The target is a helix-turn-helix DNA-binding protein from Puppervirus, and the binder is a nanobody.

Target sequence: MSTQLWGQTAQLRLIRARVGLSQHDLASRLGVSRRTYQLMEQGRVPVPAGLLTDLDKVLDDFTAEVEKLRAVLIEKIGETVDLDEHADAWDLSVLAAVANSIPVVVDSAVDREARQKQQEGVLR

Starting nanobody sequence: QVQLQESGGGLVQAGGSLRLSCAASGSTSEINQVDWDRQAPGKQRELVATIIKNDNTSYADSVKGRFTISRDNAKNTVYLQMNSLKPEDTAVYYCNANRITRGGRETDYWGQGTQVTVSS

This is the structural model for those sequences.
């Protein structure tokens, strides 16, 4: 029988907050249904020990991706970062973590289009 | 599209054992998690056992140590071995398979259920 653990709600919530994901996005990344993850985070279902190992790996991977992206962007301070290239929840969360430590200026296709329409008098 | 068929239910005396099977057919790739739920008359459906990737398992406290969830990937089948059965285990048992993509899309599939009746 695999080992299961009660009393893990605070740890789950803290690690999820550190990677900046919703319950849904983290559950999907762990390969666990949203229902079961929510029950675990509520303390209504115990957590398999192997899932906690998977969660630690998620945090390690996140940290590594943050360091990798920071190394690229620190050489490009002042240049805009196209947010559309960081569209999924994970990539956006990695970018947000980098932005906490170095200045990041962002843009998007939606914002570029709005500025163009404003210049043309379509939007006031 | 995934079809699930439960089997193995029946009538058993308290202290007895049953093994439930949940056979999956159709597009079974990306099924990440299979649960057994149960629903007793007049009660809400409750999660009994879960098996996820790397055969990580979790059990409701009421069945821990008596029930074992397992799977045979070659047969696309998940089992629930139920030992030391009690009248309180009487319920319809449902298999629930969850397809969970990396992008967060989740689809679940339910079987029709199999009745387990434990007499005292």
């Amino acid at each position: 029988m695999s080992t299961q653990l009660w009393g893990q709600t605070a740890q789950l919530r803290l690690i999820r907050a550190r990677v900046g994901l919703s319950q849904h996005d983290l559950a999907s990344r762990l390969g666990v249904s949203r229902r079961t993850y929510q029950l675990m985070e509520q303390g209504r279902v115990p957590v398999p020990a192997g899932l906690l190992t998977d969660l630690d790996k998620v945090l390690d991977d996140f940290t590594a991706e943050v360091e990798k992206l920071r190394a690229v962007l620190i050489e490009k301070i002042g240049e805009t970062v196209d947010l559309d290239e960081h569209a999924d929840a994970w990539d956006l969360s990695v970018l947000a973590a980098v932005a906490n430590s170095i200045p990041v200026v962002v843009d998007s296709a939606v914002d570029r289009e709005a500025r163009q329409k404003q210049q043309e008098g379509v939007l006031r | 599209q995934v079809q699930l068929q439960e089997s193995g239910g029946g009538l058993v005396q308290a202290g007895g054992s049953l093994r439930l099977s949940c056979a999956a057919s159709g597009s079974t790739s990306e099924i990440n998690q299979v649960d057994w739920d149960r629903q007793a008359p007049g009660k809400q459906r409750e999660l009994v056992a879960t098996i996820i990737k790397n055969d990580n398992t979790s059990y409701a406290d009421s069945v821990k140590g008596r029930f074992t969830i397992s799977r045979d990937n070659a047969k696309n089948t998940v089992y629930l071995q139920m030992n030391s059965l009690k009248p309180e285990d009487t319920a319809v048992y449902y298999c629930n398979a969850n397809r969970i993509t990396r992008g967060g899309r989740e689809t679940d599939y339910w079987g029709q259920g199999t009745q387990v009746t434990v007499s005292s």

Residues are numbered sequentially along each chain, not by an antibody scheme. Every structure here is a computed model, and the effect of each swap was inferred from how a structure predictor scored the interface, not from a measurement.

### Candidate 1: Thr57→Leu

Engineered into the starting design, the first parent, the Thr57→Leu swap in CDR2 was predicted to preserve binding to the target. Thr57 had hydrogen-bonded to target Ser2 through both its backbone and its side chain. Leu57 lost both bonds and only grazed target Pro48. The polar contacts may have counted for little, since a greasy side chain without them scored about the same. The parent stayed.

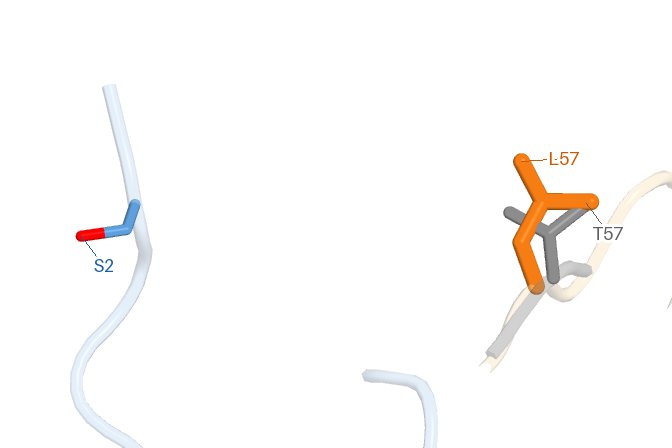
Close-up of Thr57→Leu beside target Ser2, with the old side chain gray, the new one orange and the target blue. These views use one predicted model apiece and draw its polar contacts as dashes; only those that persist from model to model count as bonds in the text.

### Candidate 2: Ile100→Pro/Gly104→Ser

With Ile100→Pro/Gly104→Ser, both in CDR3, the predicted hold of the nanobody on the target loosened. Ile100 had packed against target Ser28, Gly31, Val32 and Ser33; Pro100 kept no steady contact. Ser104 gained hydrogen bonds to target His24 and Asp25. Those polar gains apparently did not repay the lost packing, though the pair was tested together. The parent was kept.

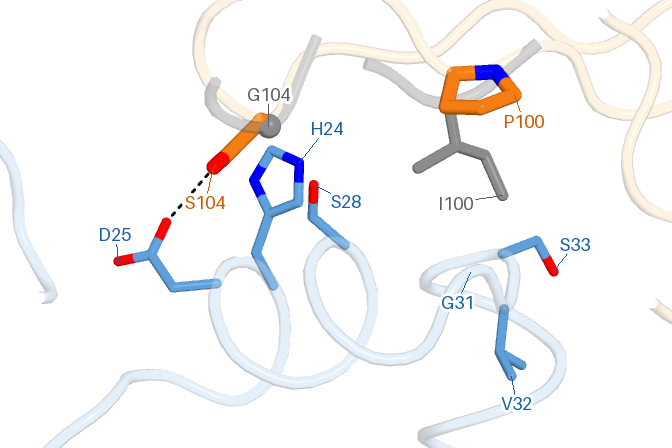
Close-up of Ile100→Pro and Gly104→Ser near target His24, Asp25, Ser28, Gly31, Val32 and Ser33.

### Candidate 3: Asn32→Gln/Ser58→Gln/Asn96→Glu

On the matter of Asn32→Gln/Ser58→Gln/Asn96→Glu, one swap in each CDR, predicted binding suffered badly. In the parent, Ser58 hydrogen-bonded to the backbone of target Pro46 and packed on Pro48, while Asn32 and Asn96 lay at the edges of target Gly31 and Arg35. The model could not place the triple variant reliably, so its contacts cannot explain the drop or divide the blame. The parent was unchanged.

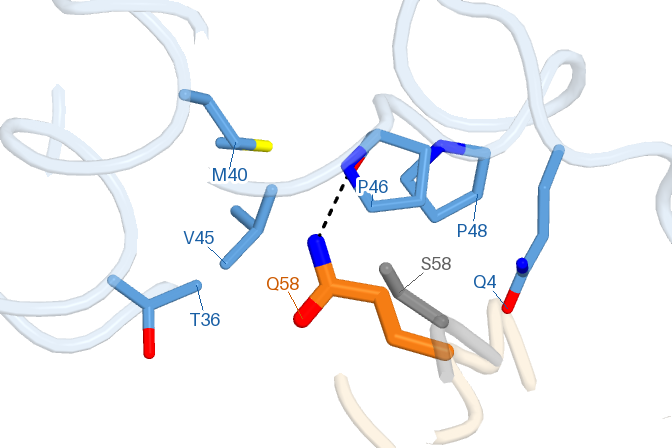
Close-up of Ser58→Gln near target Gln4, Thr36, Met40, Val45, Pro46 and Pro48.

### Candidate 4: Gln33→Asn/Asp35→Lys/Ser58→Met

Against the parent, the Gln33→Asn/Asp35→Lys/Ser58→Met variant, with two swaps in CDR1 and one in CDR2, lost heavily on predicted affinity. Asn33 kept one hydrogen bond to target Ser33 but lost those to its backbone and to Thr36. Met58 packed on target Val45, Pro46 and Pro48. Lys35 gave up the salt bridge to target Arg35, and the nanobody's Asp37 lost its own. Putting a positive charge near a positive target residue is a plausible cause, but the three swaps were not separated. The parent remained.

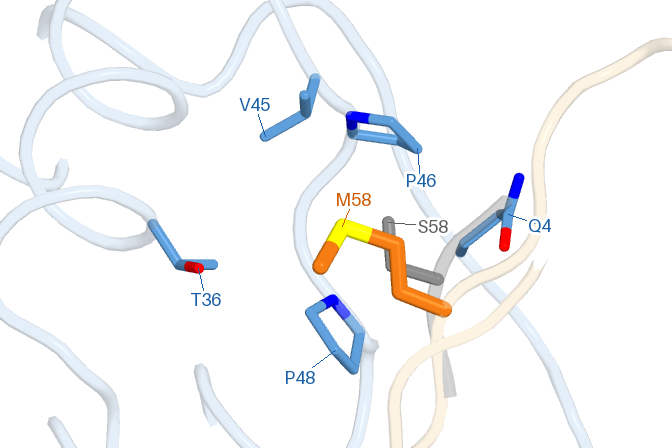
Close-up of Ser58→Met near target Gln4, Thr36, Val45, Pro46 and Pro48.

### Candidate 5: Thr101→Ser

Predicted binding of the target after Thr101→Ser, in CDR3, remained comparable. Both side chains sat at the fringe of target Ser28. A small polar residue replaced another with little contact to lose, which probably explains the tie. The parent carried on.

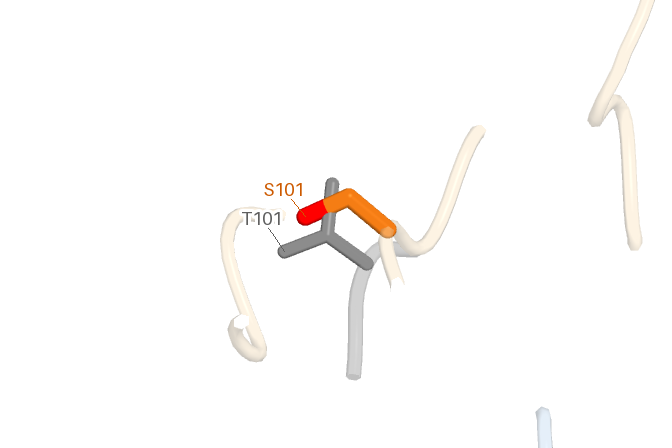
Close-up of Thr101→Ser, with no target residue near enough to be drawn.

### Candidate 6: Gln33→Glu

Per the model, Gln33→Glu in CDR1 probably enhanced recognition of the target. Gln33 had hydrogen-bonded to target Ser33, to that residue's backbone and to Thr36. Glu33 kept all of these and added packing on Thr36. Its negative charge may also have suited a surface rich in arginine. This candidate became the new parent.

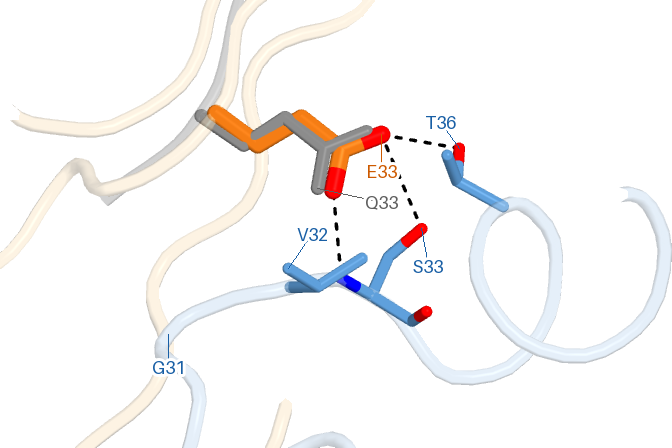
Close-up of Gln33→Glu near target Gly31, Val32, Ser33 and Thr36.

### Candidate 7: Ile52→Leu/Asn54→Gly

Engineered into the new parent, the Ile52→Leu/Asn54→Gly swaps in CDR2 were predicted to preserve binding to the target. Ile52 had packed on target Leu51, and Leu52 packed on both Val32 and Leu51. Position 54 had no steady contact before or after. One greasy residue replaced another of similar size, which fits the tie. The parent stayed.

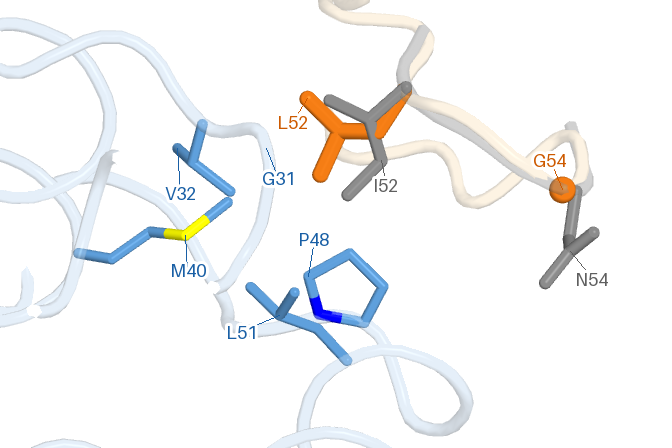
Close-up of Ile52→Leu and Asn54→Gly near target Gly31, Val32, Met40, Pro48 and Leu51.

### Candidate 8: Val34→Tyr/Tyr59→Gly

With Val34→Tyr/Tyr59→Gly, in CDR1 and CDR2, the predicted hold of the nanobody on the target tightened. Position 34 made no steady target contact either way. Tyr59 had used its backbone to hydrogen-bond target Gln4; Gly59 merely skirted Gln4, Val45 and Pro46. Elsewhere, the nanobody's Thr50 now packed on target Thr36, and its Leu47 shifted from Val45 to Arg35. The contacts do not clearly explain the gain, nor show which swap earned it. Both were carried forward in the new parent.

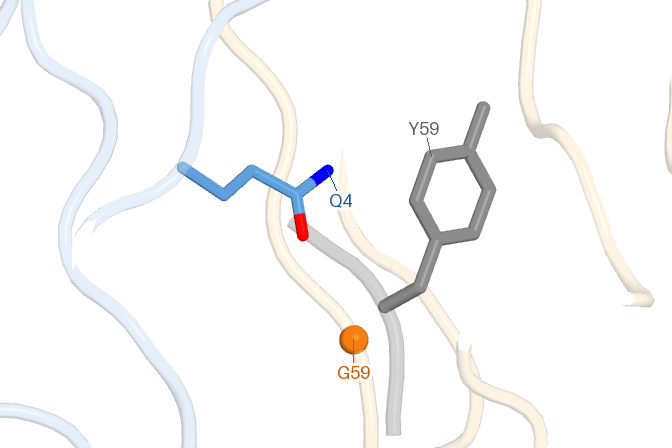
Close-up of Tyr59→Gly near target Gln4.

### Candidate 9: Asn98→Ala

On the matter of Asn98→Ala, in CDR3, predicted binding was unaffected. Asn98 had packed on target Ser33, while Ala98 only just reached it. With no hydrogen bond to lose, trimming this side chain apparently cost little. The parent was retained.

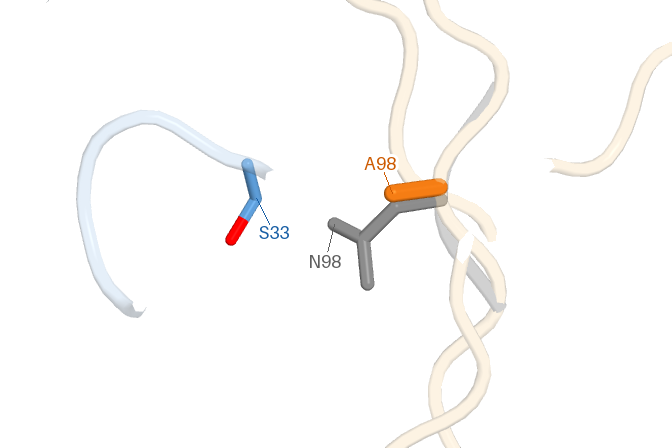
Close-up of Asn98→Ala beside target Ser33.

### Candidate 10: Ser58→Ala/Gly59→Tyr

Against the parent, the Ser58→Ala/Gly59→Tyr variant, two neighboring swaps in CDR2, lost on predicted affinity. Ala58 kept the packing on target Pro48 but could not make Ser58's hydrogen bond to the backbone of Pro46. Tyr59, restored from the starting design, only brushed Pro46. The large ring gained no firm contact, a possible reason for the loss, although the lost hydrogen bond could also have contributed. The parent kept Ser58 and Gly59.

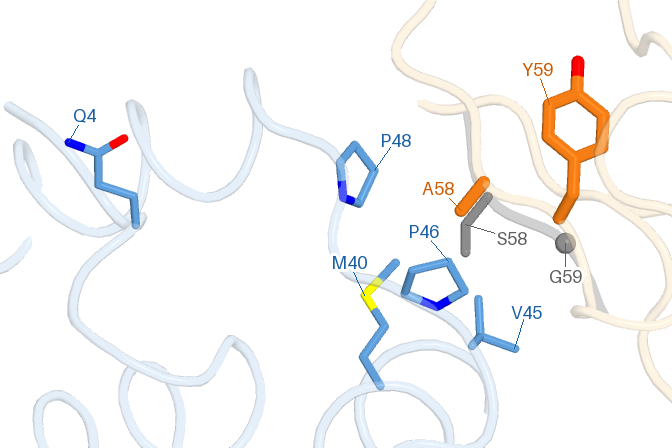
Close-up of Ser58→Ala and Gly59→Tyr near target Gln4, Met40, Val45, Pro46 and Pro48.

### Candidate 11: Glu33→Asp

Predicted binding of the target after Glu33→Asp, in CDR1, deteriorated sharply. Asp33 kept the negative charge and the hydrogen bonds to target Ser33, its backbone and Thr36, but lost the packing on Thr36. The nanobody's Ile100 also lost its packing on Ser33. The shorter side chain probably fits less well, though the contact changes look small for so large a drop. Glu33 stayed in the parent.

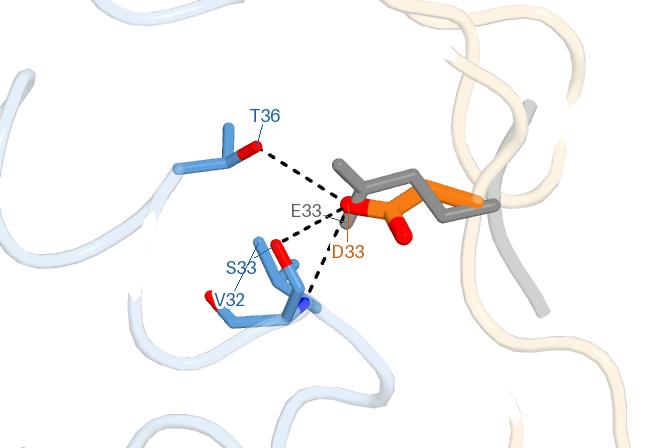
Close-up of Glu33→Asp near target Val32, Ser33 and Thr36.

### Candidate 12: Asn32→Asp/Thr57→Asn/Ser58→Gly

Per the model, Asn32→Asp/Thr57→Asn/Ser58→Gly, in CDR1 and CDR2, probably impaired recognition of the target. Asp32 still packed on target Gly31. Asn57 lost the hydrogen bonds to Ser2 and Gln4, and Gly58 lost all steady contact with Pro46 and Pro48. The nanobody's Asn56 also came away from Pro48 and Gly50. Removing the side chain at 58 may have weakened this edge, but no single swap can be blamed. The parent stood.

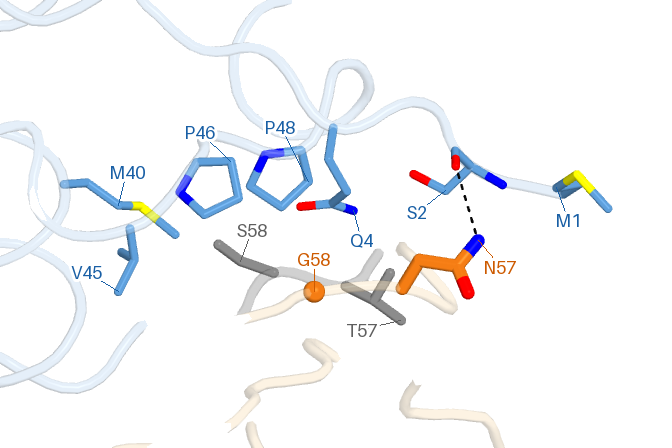
Close-up of Thr57→Asn and Ser58→Gly near target Met1, Ser2, Gln4, Met40, Val45, Pro46 and Pro48.

### Candidate 13: Asn32→Gly/Gly59→Asp/Gly104→Asn

Engineered into the parent, the Asn32→Gly/Gly59→Asp/Gly104→Asn swaps, one per CDR, were predicted to loosen binding to the target. Gly32 lost its firm packing on target Gly31. Asp59 gained hydrogen bonds to Gln4, and Asn104 gained one to Asp25. More polar contacts did not mean a better score, and the contacts do not show why. The parent was not replaced.

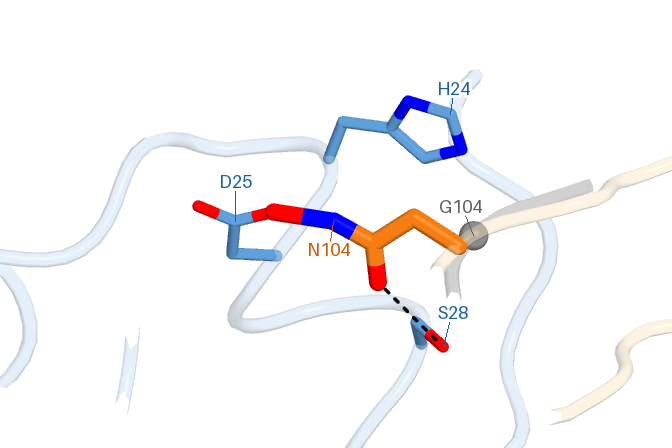
Close-up of Gly104→Asn near target His24, Asp25 and Ser28.

### Candidate 14: Gly104→Ser

With Gly104→Ser alone, in CDR3, the predicted hold of the nanobody on the target was unchanged. The backbone at 104 kept its hydrogen bond to target His24, and Ser104 added packing there and a hydrogen bond to Asp25. Small losses elsewhere may have offset this. The tie also makes Pro100 the likelier culprit in candidate 2, though the parents differed. Gly104 remained.

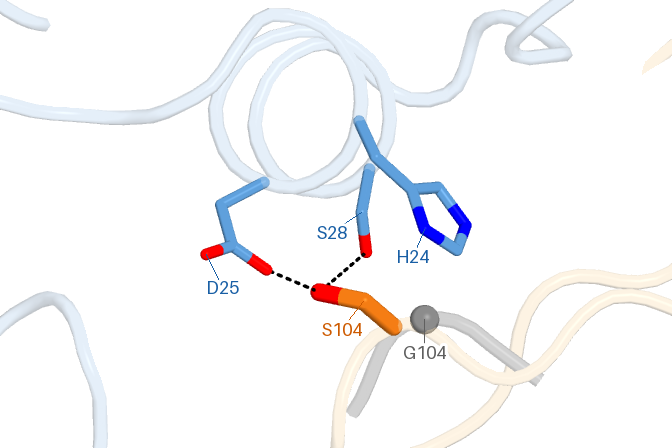
Close-up of Gly104→Ser near target His24, Asp25 and Ser28.

### Candidate 15: Thr50→Ser

On the matter of Thr50→Ser, in CDR2, predicted binding was unaffected. Thr50 had packed on target Thr36; the smaller Ser50 scarcely met it. That contact was probably a minor one. The parent kept Thr50.

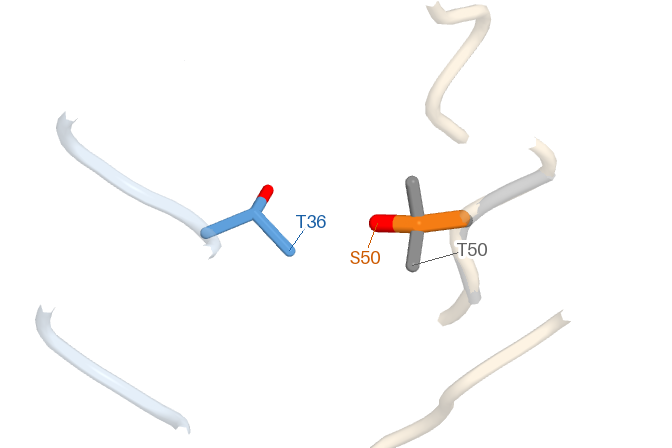
Close-up of Thr50→Ser beside target Thr36.

### Candidate 16: Asn54→Gly/Asn56→Tyr/Ser58→Ala

Against the parent, the Asn54→Gly/Asn56→Tyr/Ser58→Ala variant, all in CDR2, won on predicted affinity. Position 54 again made no steady contact. Asn56 had packed on target Pro48 and Gly50; Tyr56 added Leu51 and Asp54, with hydrogen bonds to Asp54 and the backbone of Gly50. Ala58 lost the hydrogen bond to Pro46 but packed on Pro46 and Pro48. A large aromatic side chain that can also hydrogen-bond plausibly drove the gain, though the swaps came together. All three entered the new parent.

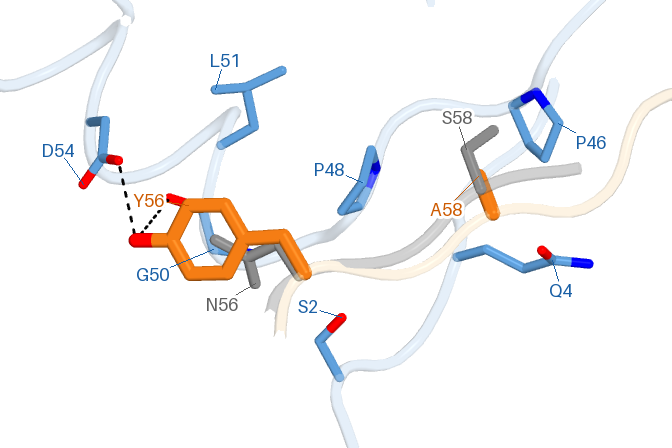
Close-up of Asn56→Tyr and Ser58→Ala near target Ser2, Gln4, Pro46, Pro48, Gly50, Leu51 and Asp54.

### Candidate 17: Glu33→Lys/Asp35→Val/Thr50→His

Predicted binding of the target after Glu33→Lys/Asp35→Val/Thr50→His, in CDR1 and CDR2, deteriorated severely. Glu33 had bonded to target Ser33 and Thr36, Asp35 had formed a salt bridge with Arg35, and Thr50 had packed on Thr36. The model gave no trustworthy placement for the variant. Losing two negative charges opposite an arginine-rich surface is a likely factor, but the shares are unknown. The parent held.

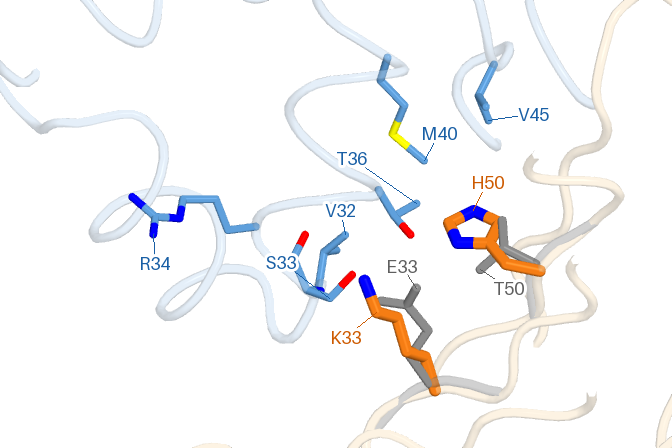
Close-up of Glu33→Lys and Thr50→His, laid onto the earlier design's pose, near target Val32, Ser33, Arg34, Thr36, Met40 and Val45.

### Candidate 18: Asp35→Gln/Tyr56→His

Per the model, Asp35→Gln/Tyr56→His, in CDR1 and CDR2, probably impaired recognition of the target. Gln35 hydrogen-bonded to target Ser33, Arg35 and Thr36 but lost the salt bridge to Arg35. His56 still packed on Pro48 and Gly50, yet lost Leu51, Asp54 and both hydrogen bonds. Either loss could account for the result. The parent was kept.

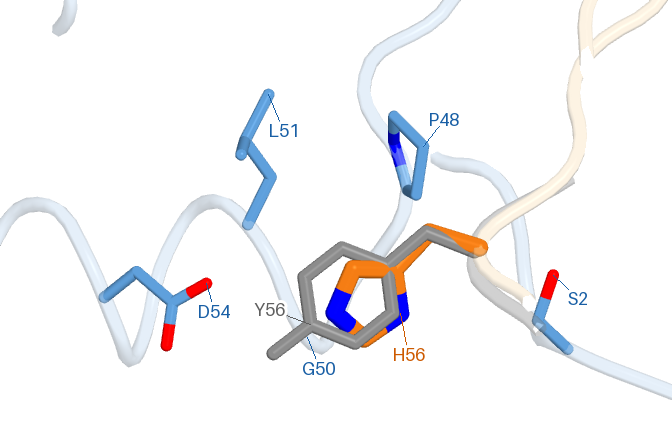
Close-up of Tyr56→His near target Ser2, Pro48, Gly50, Leu51 and Asp54.

### The best design

Candidate 16 was the overall best, predicted to bind far better than the starting design. It carried Gln33→Glu, Val34→Tyr, Asn54→Gly, Asn56→Tyr, Ser58→Ala and Tyr59→Gly.

Final nanobody sequence: QVQLQESGGGLVQAGGSLRLSCAASGSTSEINEYDWDRQAPGKQRELVATIIKGDYTAGADSVKGRFTISRDNAKNTVYLQMNSLKPEDTAVYYCNANRITRGGRETDYWGQGTQVTVSS

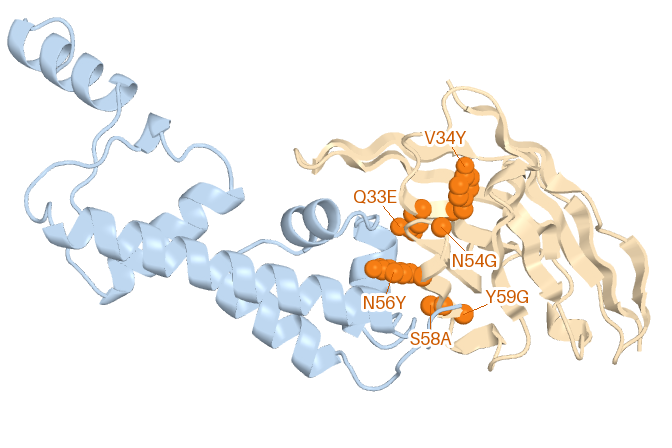
The whole final complex, with the target pale blue, the nanobody pale orange and the side chains that differ from the start as orange spheres.

### What this target wants from a binder

The predictions favor a negatively charged CDR1 facing the target's arginines. Position 33 had the clearest preference: Glu beat Gln, and the shorter Asp fell far behind, so both charge and length seem to matter. Asp35 looked valuable for its salt bridge to target Arg35; every variant that replaced it scored worse, though always alongside other swaps.

In CDR2, the predictions favor a large aromatic residue at 56 that packs on target Pro48, Gly50 and Leu51 and hydrogen-bonds near Asp54. Position 52 accepted Ile or Leu against Val32 and Leu51. Small residues at 58 and 59 were part of the best design, but their separate effects remain unsettled. In CDR3, a greasy residue at 100 seems worth keeping against Val32 and its neighbors, while 98, 101 and 104 tolerated small single changes.

What to avoid, on these predictions, is positive charge at 33 or 35, a shortened acid at 33, and probably proline at 100. Extra hydrogen bonds at the edges, as at 59 and 104, are no guarantee of a better score.